Designing a Minibinder for a Polyketide Cyclase

The target was a polyketide cyclase from Pseudonocardiaceae.

Target sequence: MAPYEYEHSETSTAPAAAIWPLWADTARWPEWDAGVRSVAIDGPFTAGTSGTMTMDGMPPIPFTLTEVTEGRSFTDETRLPDAHLRFEHVLTDVDGGTRITYRVTIDGPEGFGEQVTSDTPEAMQALARLAEAETSGASPQAGGSATRNPRRAGSRV

Starting binder sequence: MSEKELKARKKEIVKELKEFSEYLDRALAAGENPQRVLNALAKTFLMRIFILEAEDAETLEEYYSMFVRLAEEFLA

The two are predicted to dock like this:
Amino acid sequence: MAPYEYEHSETSTAPAAAIWPLWADTARWPEWDAGVRSVAIDGPFTAGTSGTMTMDGMPPIPFTLTEVTEGRSFTDETRLPDAHLRFEHVLTDVDGGTRITYRVTIDGPEGFGEQVTSDTPEAMQALARLAEAETSGASPQAGGSATRNPRRAGSRV
Amino acid sequence: MSEKELKARKKEIVKELKEFSEYLDRALAAGENPQRVLNALAKTFLMRIFILEAEDAETLEEYYSMFVRLAEEFLA
């Protein structure tokens, strides 16, 4: 089977400088990615650093940062016994803001790629919106707390 | 628990994961909340990997408990 390939982009009015910290400060990931309980890294946000991502109710999933260009892009990879997942994240300056591009390559079982990327547009829209709110100054009182998760407002699946 | 008993327990648990995945496949085909179903399928696949790699009974039963909670929350 050819690898699963996926790409999604969102445009934000926020500059790249406002978006980058939402990736690089890994404690903030749950603020915009509703599927993530925590992200921990074992060093600086640079190529070669390993970490773990924890979804709610799941064991930690390991990853390694394989590329980091500060303020511009990063790639993380996860190697599992029967799947290899690669996630590219890129910021591109555009007129009036930033384009956020997410590229996924998964070498794994049929159907797994669609399963993994099913909530990607929602997470990227939340990222763009959070960065916009922080650059407008309209929501400094809303930011900065990992305990704020609008997706988890008491609903259960 | 012996290595043989651990392997047999893993096989039992993996069968339950397969049955849940088959249920999720049917829910997906029926068009029910596809994003939620796809997310559950991915988590169930990942749990299989953790279960197969567990090195002792305590870890295995902990991972099984996580799967049971995932399935119960999905079905609620």
């Amino acid at each position: 089977m050819a690898p699963y390939e996926y790409e999604h982009s969102e445009t934000s009015t926020a500059p790249a400088a406002a978006i980058w910290p939402l990736w690089a400060d890994t404690a903030r990931w749950p603020e915009w990615d509703a599927g993530v309980r925590s992200v921990a890294i074992d060093g600086p946000f640079t190529a070669g650093t390993s970490g773990t991502m924890t979804m709610d109710g799941m064991p930690p999933i390991p990853f390694t940062l394989t590329e980091v260009t500060e303020g511009r892009s990063f790639t993380d990879e996860t190697r599992l016994p029967d799947a290899h997942l690669r996630f590219e994240h890129v910021l591109t300056d555009v007129d009036g803001g930033t384009r956020i591009t997410y590229r996924v390559t998964i070498d794994g079982p049929e159907g797994f790629g669609e399963q993994v990327t099913s909530d990607t547009p929602e997470a990227m829209q939340a990222l763009a919106r959070l960065a916009e709110a922080e650059t407008s100054g309209a929501s400094p009182q809303a930011g900065g707390s990992a305990t704020r998760n609008p997706r988890r407002a008491g609903s259960r699946v | 628990m012996s290595e043989k008993e651990l392997k047999a327990r893993k096989k039992e648990i993996v069968k339950e994961l397969k049955e849940f995945s088959e249920y999720l496949d049917r829910a997906l085909a029926a068009g029910e909340n596809p994003q939620r179903v796809l997310n559950a399928l991915a988590k169930t696949f990942l749990m299989r990997i953790f279960i197969l790699e567990a090195e002792d009974a305590e870890t295995l039963e902990e991972y099984y408990s996580m799967f049971v909670r995932l399935a119960e929350e999905f079905l609620a």

All structures and effects on binding described here were predicted by computation, not measured in a laboratory.

The first design made the substitutions R48H, F50Y, Y63N and F74M in the starting binder. In the prediction, they appeared highly detrimental to binding. Binder Arg48 had formed a salt bridge with target Asp82, while Phe50 and Tyr63 had rested on target Pro59. The variant could not be placed reliably, so the cause remained open.

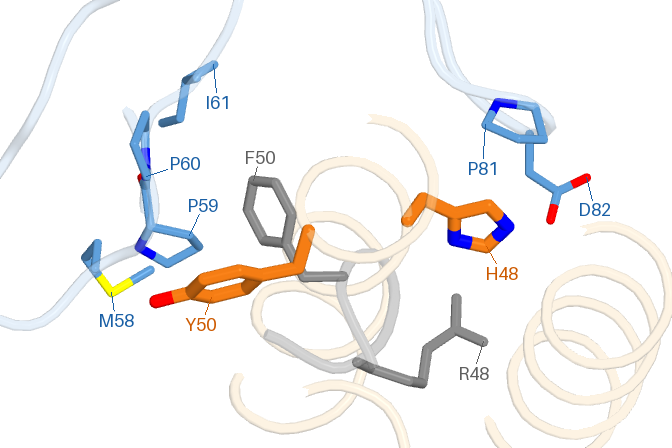
F50Y and R48H near target Pro59, Ile61 and Asp82, with old side chains gray, new ones orange and target residues blue. Here and below, any dashes link polar atoms that lie close in one sampled model; the text follows the consensus of the predictions, so the two can differ.

Compared with the starting binder, still the current lead, a design carrying L41Q, A42N and F45G showed a loss of predicted affinity. Binder Asn42 hydrogen-bonded to the backbone of target Val116, but Gly45 had no ring to lay against target Pro109 and Phe112, and the binder shifted. Lost hydrophobic packing, together with glycine's tendency to loosen a helix, was a plausible cause.

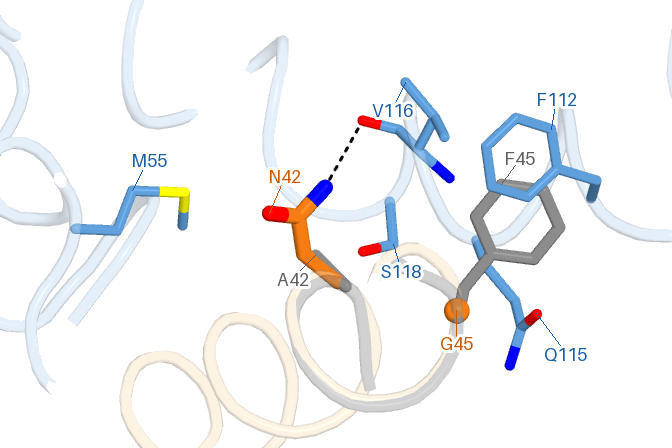
A42N and F45G near target Phe112, Gln115 and Val116, with the old binder superimposed on the new pose.

Predicted binding with L38F, Y63R and E73D worsened sharply. The contacts offered little explanation: binder Phe38 met target Gln115 and Ser118 as leucine had, Arg63 still touched target Pro59, and position 73 stayed out of contact.

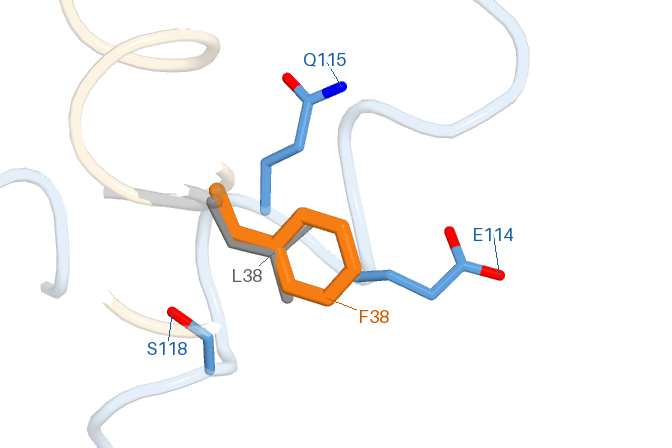
L38F beside target Glu114, Gln115 and Ser118.

The E53R and E73K changes were predicted to hurt binding severely. Both reversed a negative charge on the binder, although only Glu53 had touched the target, at Pro81. No dependable pose emerged to show what the new side chains did.

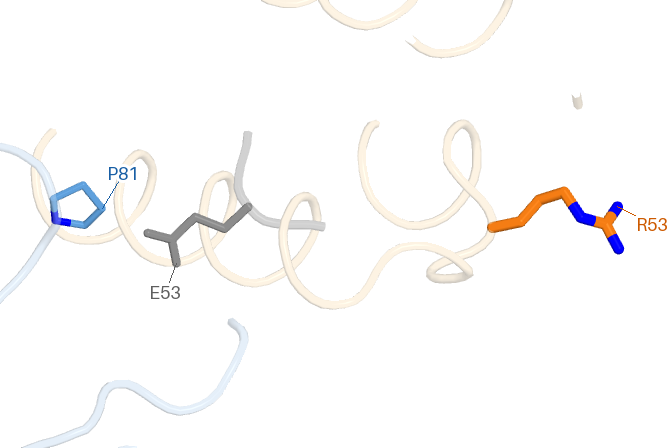
E53R near target Pro81, with the variant superimposed on the earlier design's pose.

With L38F and L75K in place, the binder was predicted to outperform the current lead. Phe38, on the binder's second helix, now reached target Glu114 as well as Gln115 and Ser118, while binder Lys75 made no lasting contact. The broader ring may have covered this target helix better, which cast suspicion on Y63R or E73D in the earlier L38F design. Both L38F and L75K were carried forward.

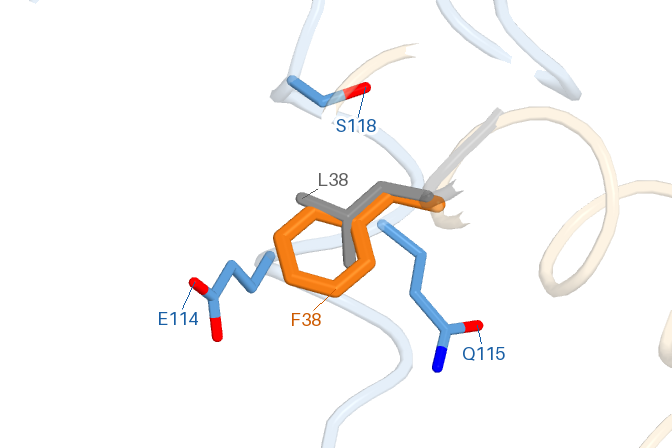
L38F against target Glu114, Gln115 and Ser118.

S2T, S21A, N39K and L41Q together appeared beneficial to modelled binding. Binder Gln41 kept leucine's packing against target Gln115 and added a hydrogen bond, a likely advantage of pairing two amides. Binder position 39 left target Pro150 and, as lysine, grazed target Ser118 and Asp119. Positions 2 and 21 lay outside the interface. This design became the current lead.

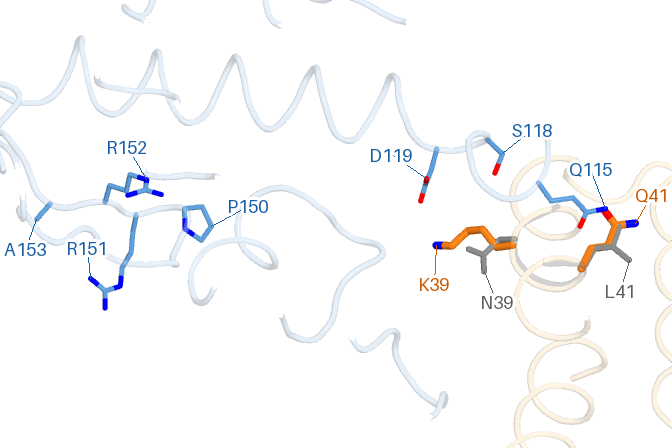
N39K and L41Q with target Gln115, Ser118, Asp119 and Pro150.

Relative to the new lead, the binder carrying F38Q and M47W showed a large loss of predicted affinity. Binder Gln38 retained only target Gln115 among the ring's partners. Trp47 touched the same target residues as methionine, Met58 and Pro59, so its bulk found no new partner. Either substitution could have been responsible.

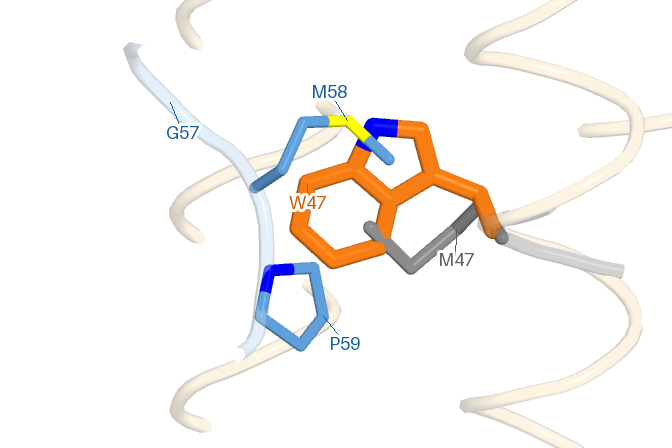
M47W beside target Gly57, Met58 and Pro59.

Computed binding with F38K and Y63D worsened greatly. Binder Lys38 gave up target Glu114 and Ser118, Asp63 scarcely reached target Pro59, and binder Gln41 lost its hydrogen bond. Aromatic rings stack well on proline, so a short, charged aspartate was probably a poor replacement for tyrosine.

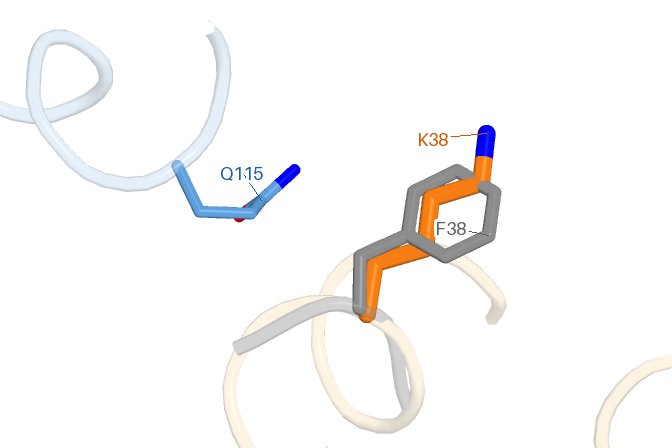
F38K near target Gln115, with the old binder superimposed on the new pose.

The combination of D25E, F38K, A40M and Q41L was roughly neutral for predicted binding. This time binder Lys38 kept all the ring's partners and formed a salt bridge with target Glu114, perhaps offsetting the hydrogen bond that Leu41 could not make. Lysine was thus tolerable here, pointing toward Y63D as the preceding design's liability. The current lead was retained.

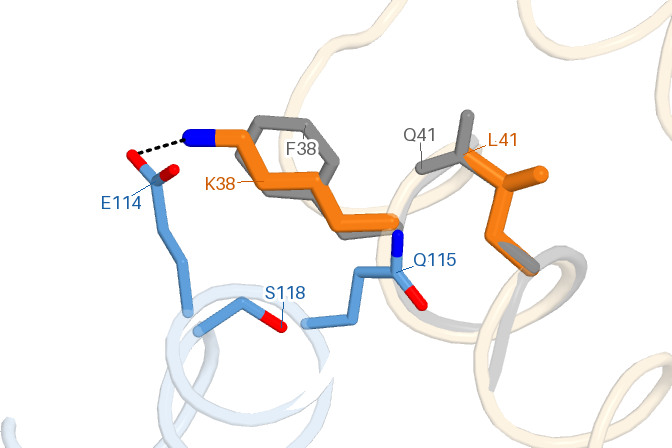
F38K and Q41L beside target Glu114, Gln115 and Ser118.

With K43Y, L46F, F50V and E53M in place, the binder was predicted to fall far below the current lead. Its Phe46 reached target Met58, Ile61, Phe112 and Val116, but the pose shifted, and Tyr43 lacked lysine's hydrogen bond to the backbone of target Asp56. The extra hydrophobic contact seemed to come at the expense of the existing fit.

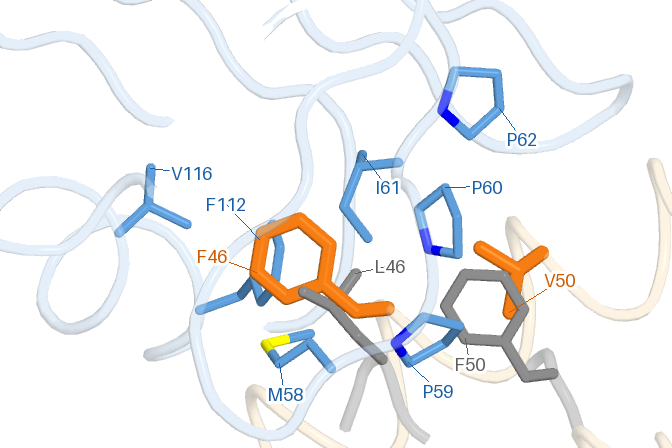
L46F and F50V among target Met58, Pro59, Ile61, Phe112 and Val116.

Q35L, Q41R and A42V appeared largely inconsequential for modelled binding. The binder lost hydrogen bonds from position 35 to target Glu122 and from position 41 to target Gln115, while Val42 extended beyond alanine's reach to target Phe112 and Val116. New packing may have balanced the polar losses. None of these substitutions was kept.

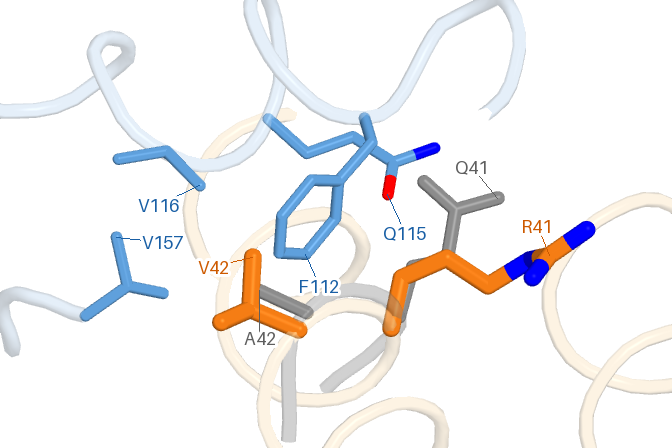
A42V and Q41R near target Phe112, Gln115 and Val116.

Against the current lead, a design carrying Q35H, F38A, Q41R and F50Y showed a steep drop in predicted affinity. Binder Tyr50 gained a hydrogen bond to the backbone of target Pro60. However, His35, Ala38 and Arg41 left that end of the binder helix with little hold around target Gln115, which probably outweighed any gain.

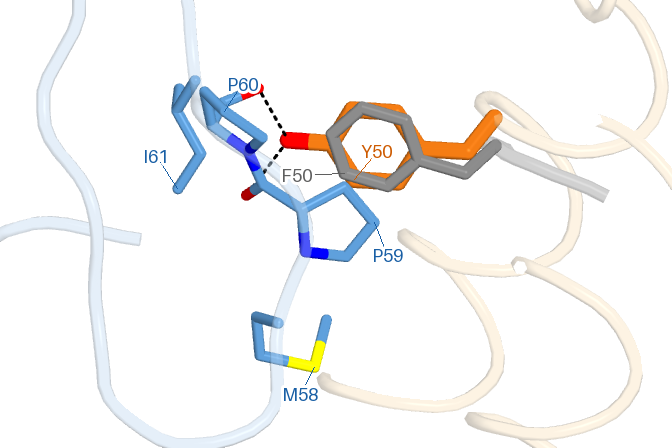
F50Y beside target Met58, Pro59, Pro60 and Ile61.

Binding with F45L, L46F, F50M and E53Y was predicted to worsen greatly. Binder Leu45 kept target Phe112 but lost target Asp82 and Pro109, and Met50 exchanged target Ile61 for Leu80. Although binder Phe46 added packing, new rings at 46 and 53 apparently could not replace those removed from 45 and 50.

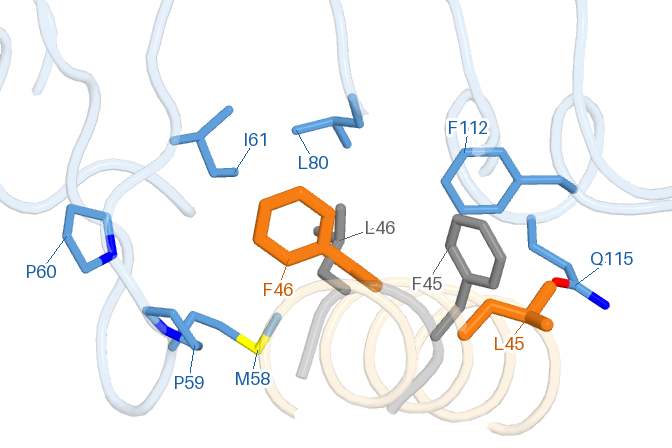
L46F and F45L among target Met58, Ile61, Leu80 and Phe112.

The A40M, A42Q and R48K changes helped predicted binding. Where alanine had touched only target Gln115, binder Gln42 also reached target Met55 and Val116 and made a backbone hydrogen bond with Gln115. Binder Leu70 settled against target Gly57 and Met58. Neither Met40 nor Lys48 held a target contact, so the salt bridge to target Asp82 was dispensable here. Glutamine's longer reach was the likeliest contributor, though it was not tested alone. This design became the current lead.

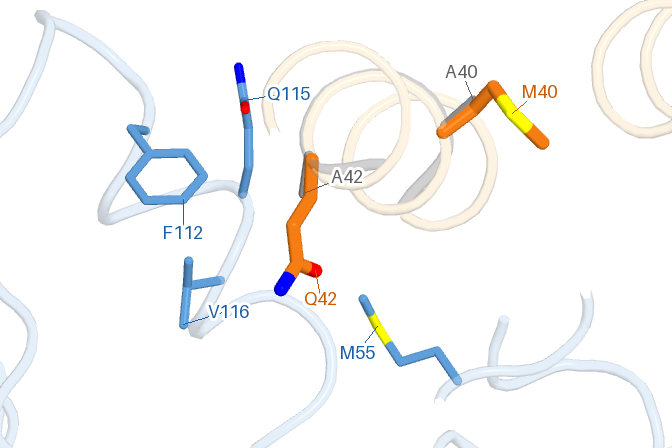
A42Q and A40M with target Met55, Phe112, Gln115 and Val116.

With F38Q, Q42L and K43R in place, the binder was expected to underperform that lead. Its Gln38 kept contact with target Gln115 and Ser118, but Leu42 and Arg43 each lost target Met55 and a hydrogen bond. Preserving the positive charge at position 43 was not enough here to preserve lysine's contacts.

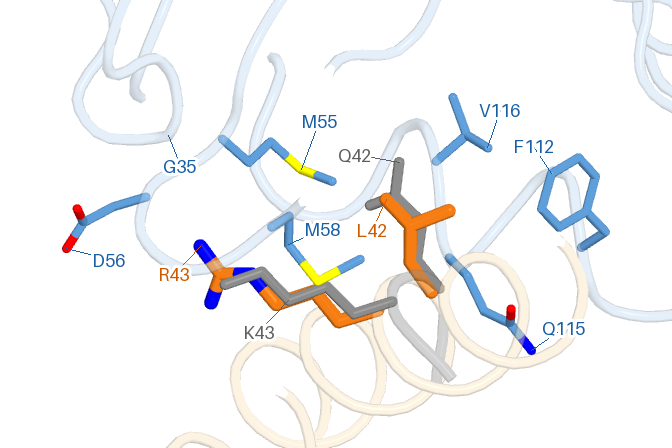
Q42L and K43R near target Met55, Asp56, Met58, Phe112 and Gln115.

Q41E, E53F, M66I and L70E appeared strongly detrimental to computed binding. Binder Phe53 spread across the target from Leu80 to Ala83, but the pose shifted, Glu41 left target Gln115, and Ile66 and Glu70 merely brushed target Gly57. Losing the third helix's nonpolar cover of target Met58 may have been especially costly.

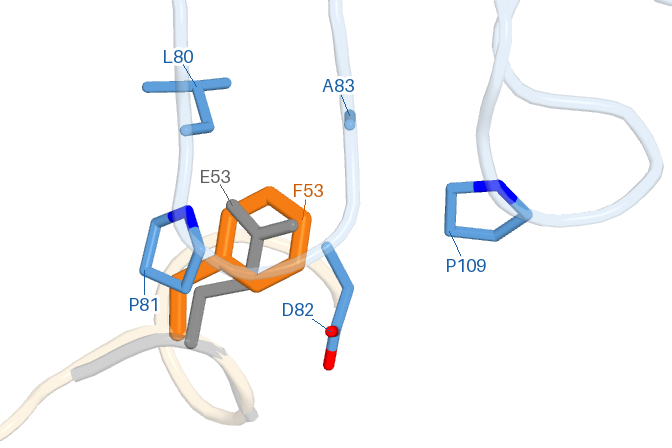
E53F near target Leu80, Pro81, Asp82 and Ala83, with the old binder superimposed on the new pose.

In comparison with the current lead, the binder carrying Q35Y, K43Y, F50L and L70I showed a large loss of predicted affinity. It docked differently, with Tyr35 hydrogen-bonded to target Asp42, Tyr43 and Ile70 against target Pro81, and Leu50 against target Phe112. Replacing several anchoring residues at once had probably undermined the original arrangement.

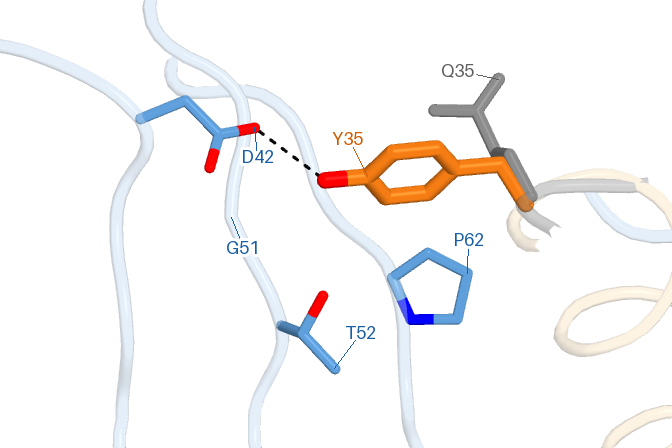
Q35Y near target Asp42 and Pro62, with the old binder superimposed on the new pose.

The best design overall combined S2T, S21A, L38F, N39K, A40M, L41Q, A42Q, R48K and L75K, and was predicted to bind far better than the starting binder.

Its sequence was: MTEKELKARKKEIVKELKEFAEYLDRALAAGENPQRVFKMQQKTFLMKIFILEAEDAETLEEYYSMFVRLAEEFKA

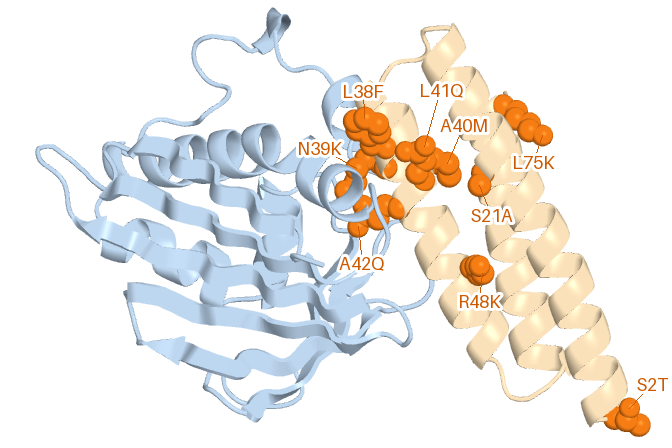
The final complex, with the target pale blue, the binder pale orange and side chains that differ from the start as orange spheres.

The predictions favored a binder whose second helix met two kinds of surface. Toward the helical target residues from Gln115 to Glu122, they favored long polar side chains around an aromatic Phe38. In the best design, binder Gln35 hydrogen-bonded to target Glu122, Lys39 formed a salt bridge with target Asp119, and Gln41 and Gln42 lay against target Gln115. This region allowed some exchange, including lysine at 38 or valine at 42, when new contacts accompanied the losses.

Toward the target's more hydrophobic surface, the predictions favored the original residues. These were binder Phe45 on target Pro109 and Phe112, Ile49 and Glu53 by target Pro81, and Met47, Phe50, Tyr63, Met66 and Leu70 around target Met58 and Pro59, with Lys43 bonding to the backbone of target Asp56. Every design that replaced binder Lys43, Phe45, Phe50, Glu53 or Tyr63 fared worse, although each carried other substitutions too. On that evidence, the predictions disfavored removing the rings at 45, 50 and 63, placing charges at 63 or 70, and adding bulky side chains at 43, 46, 47 or 53.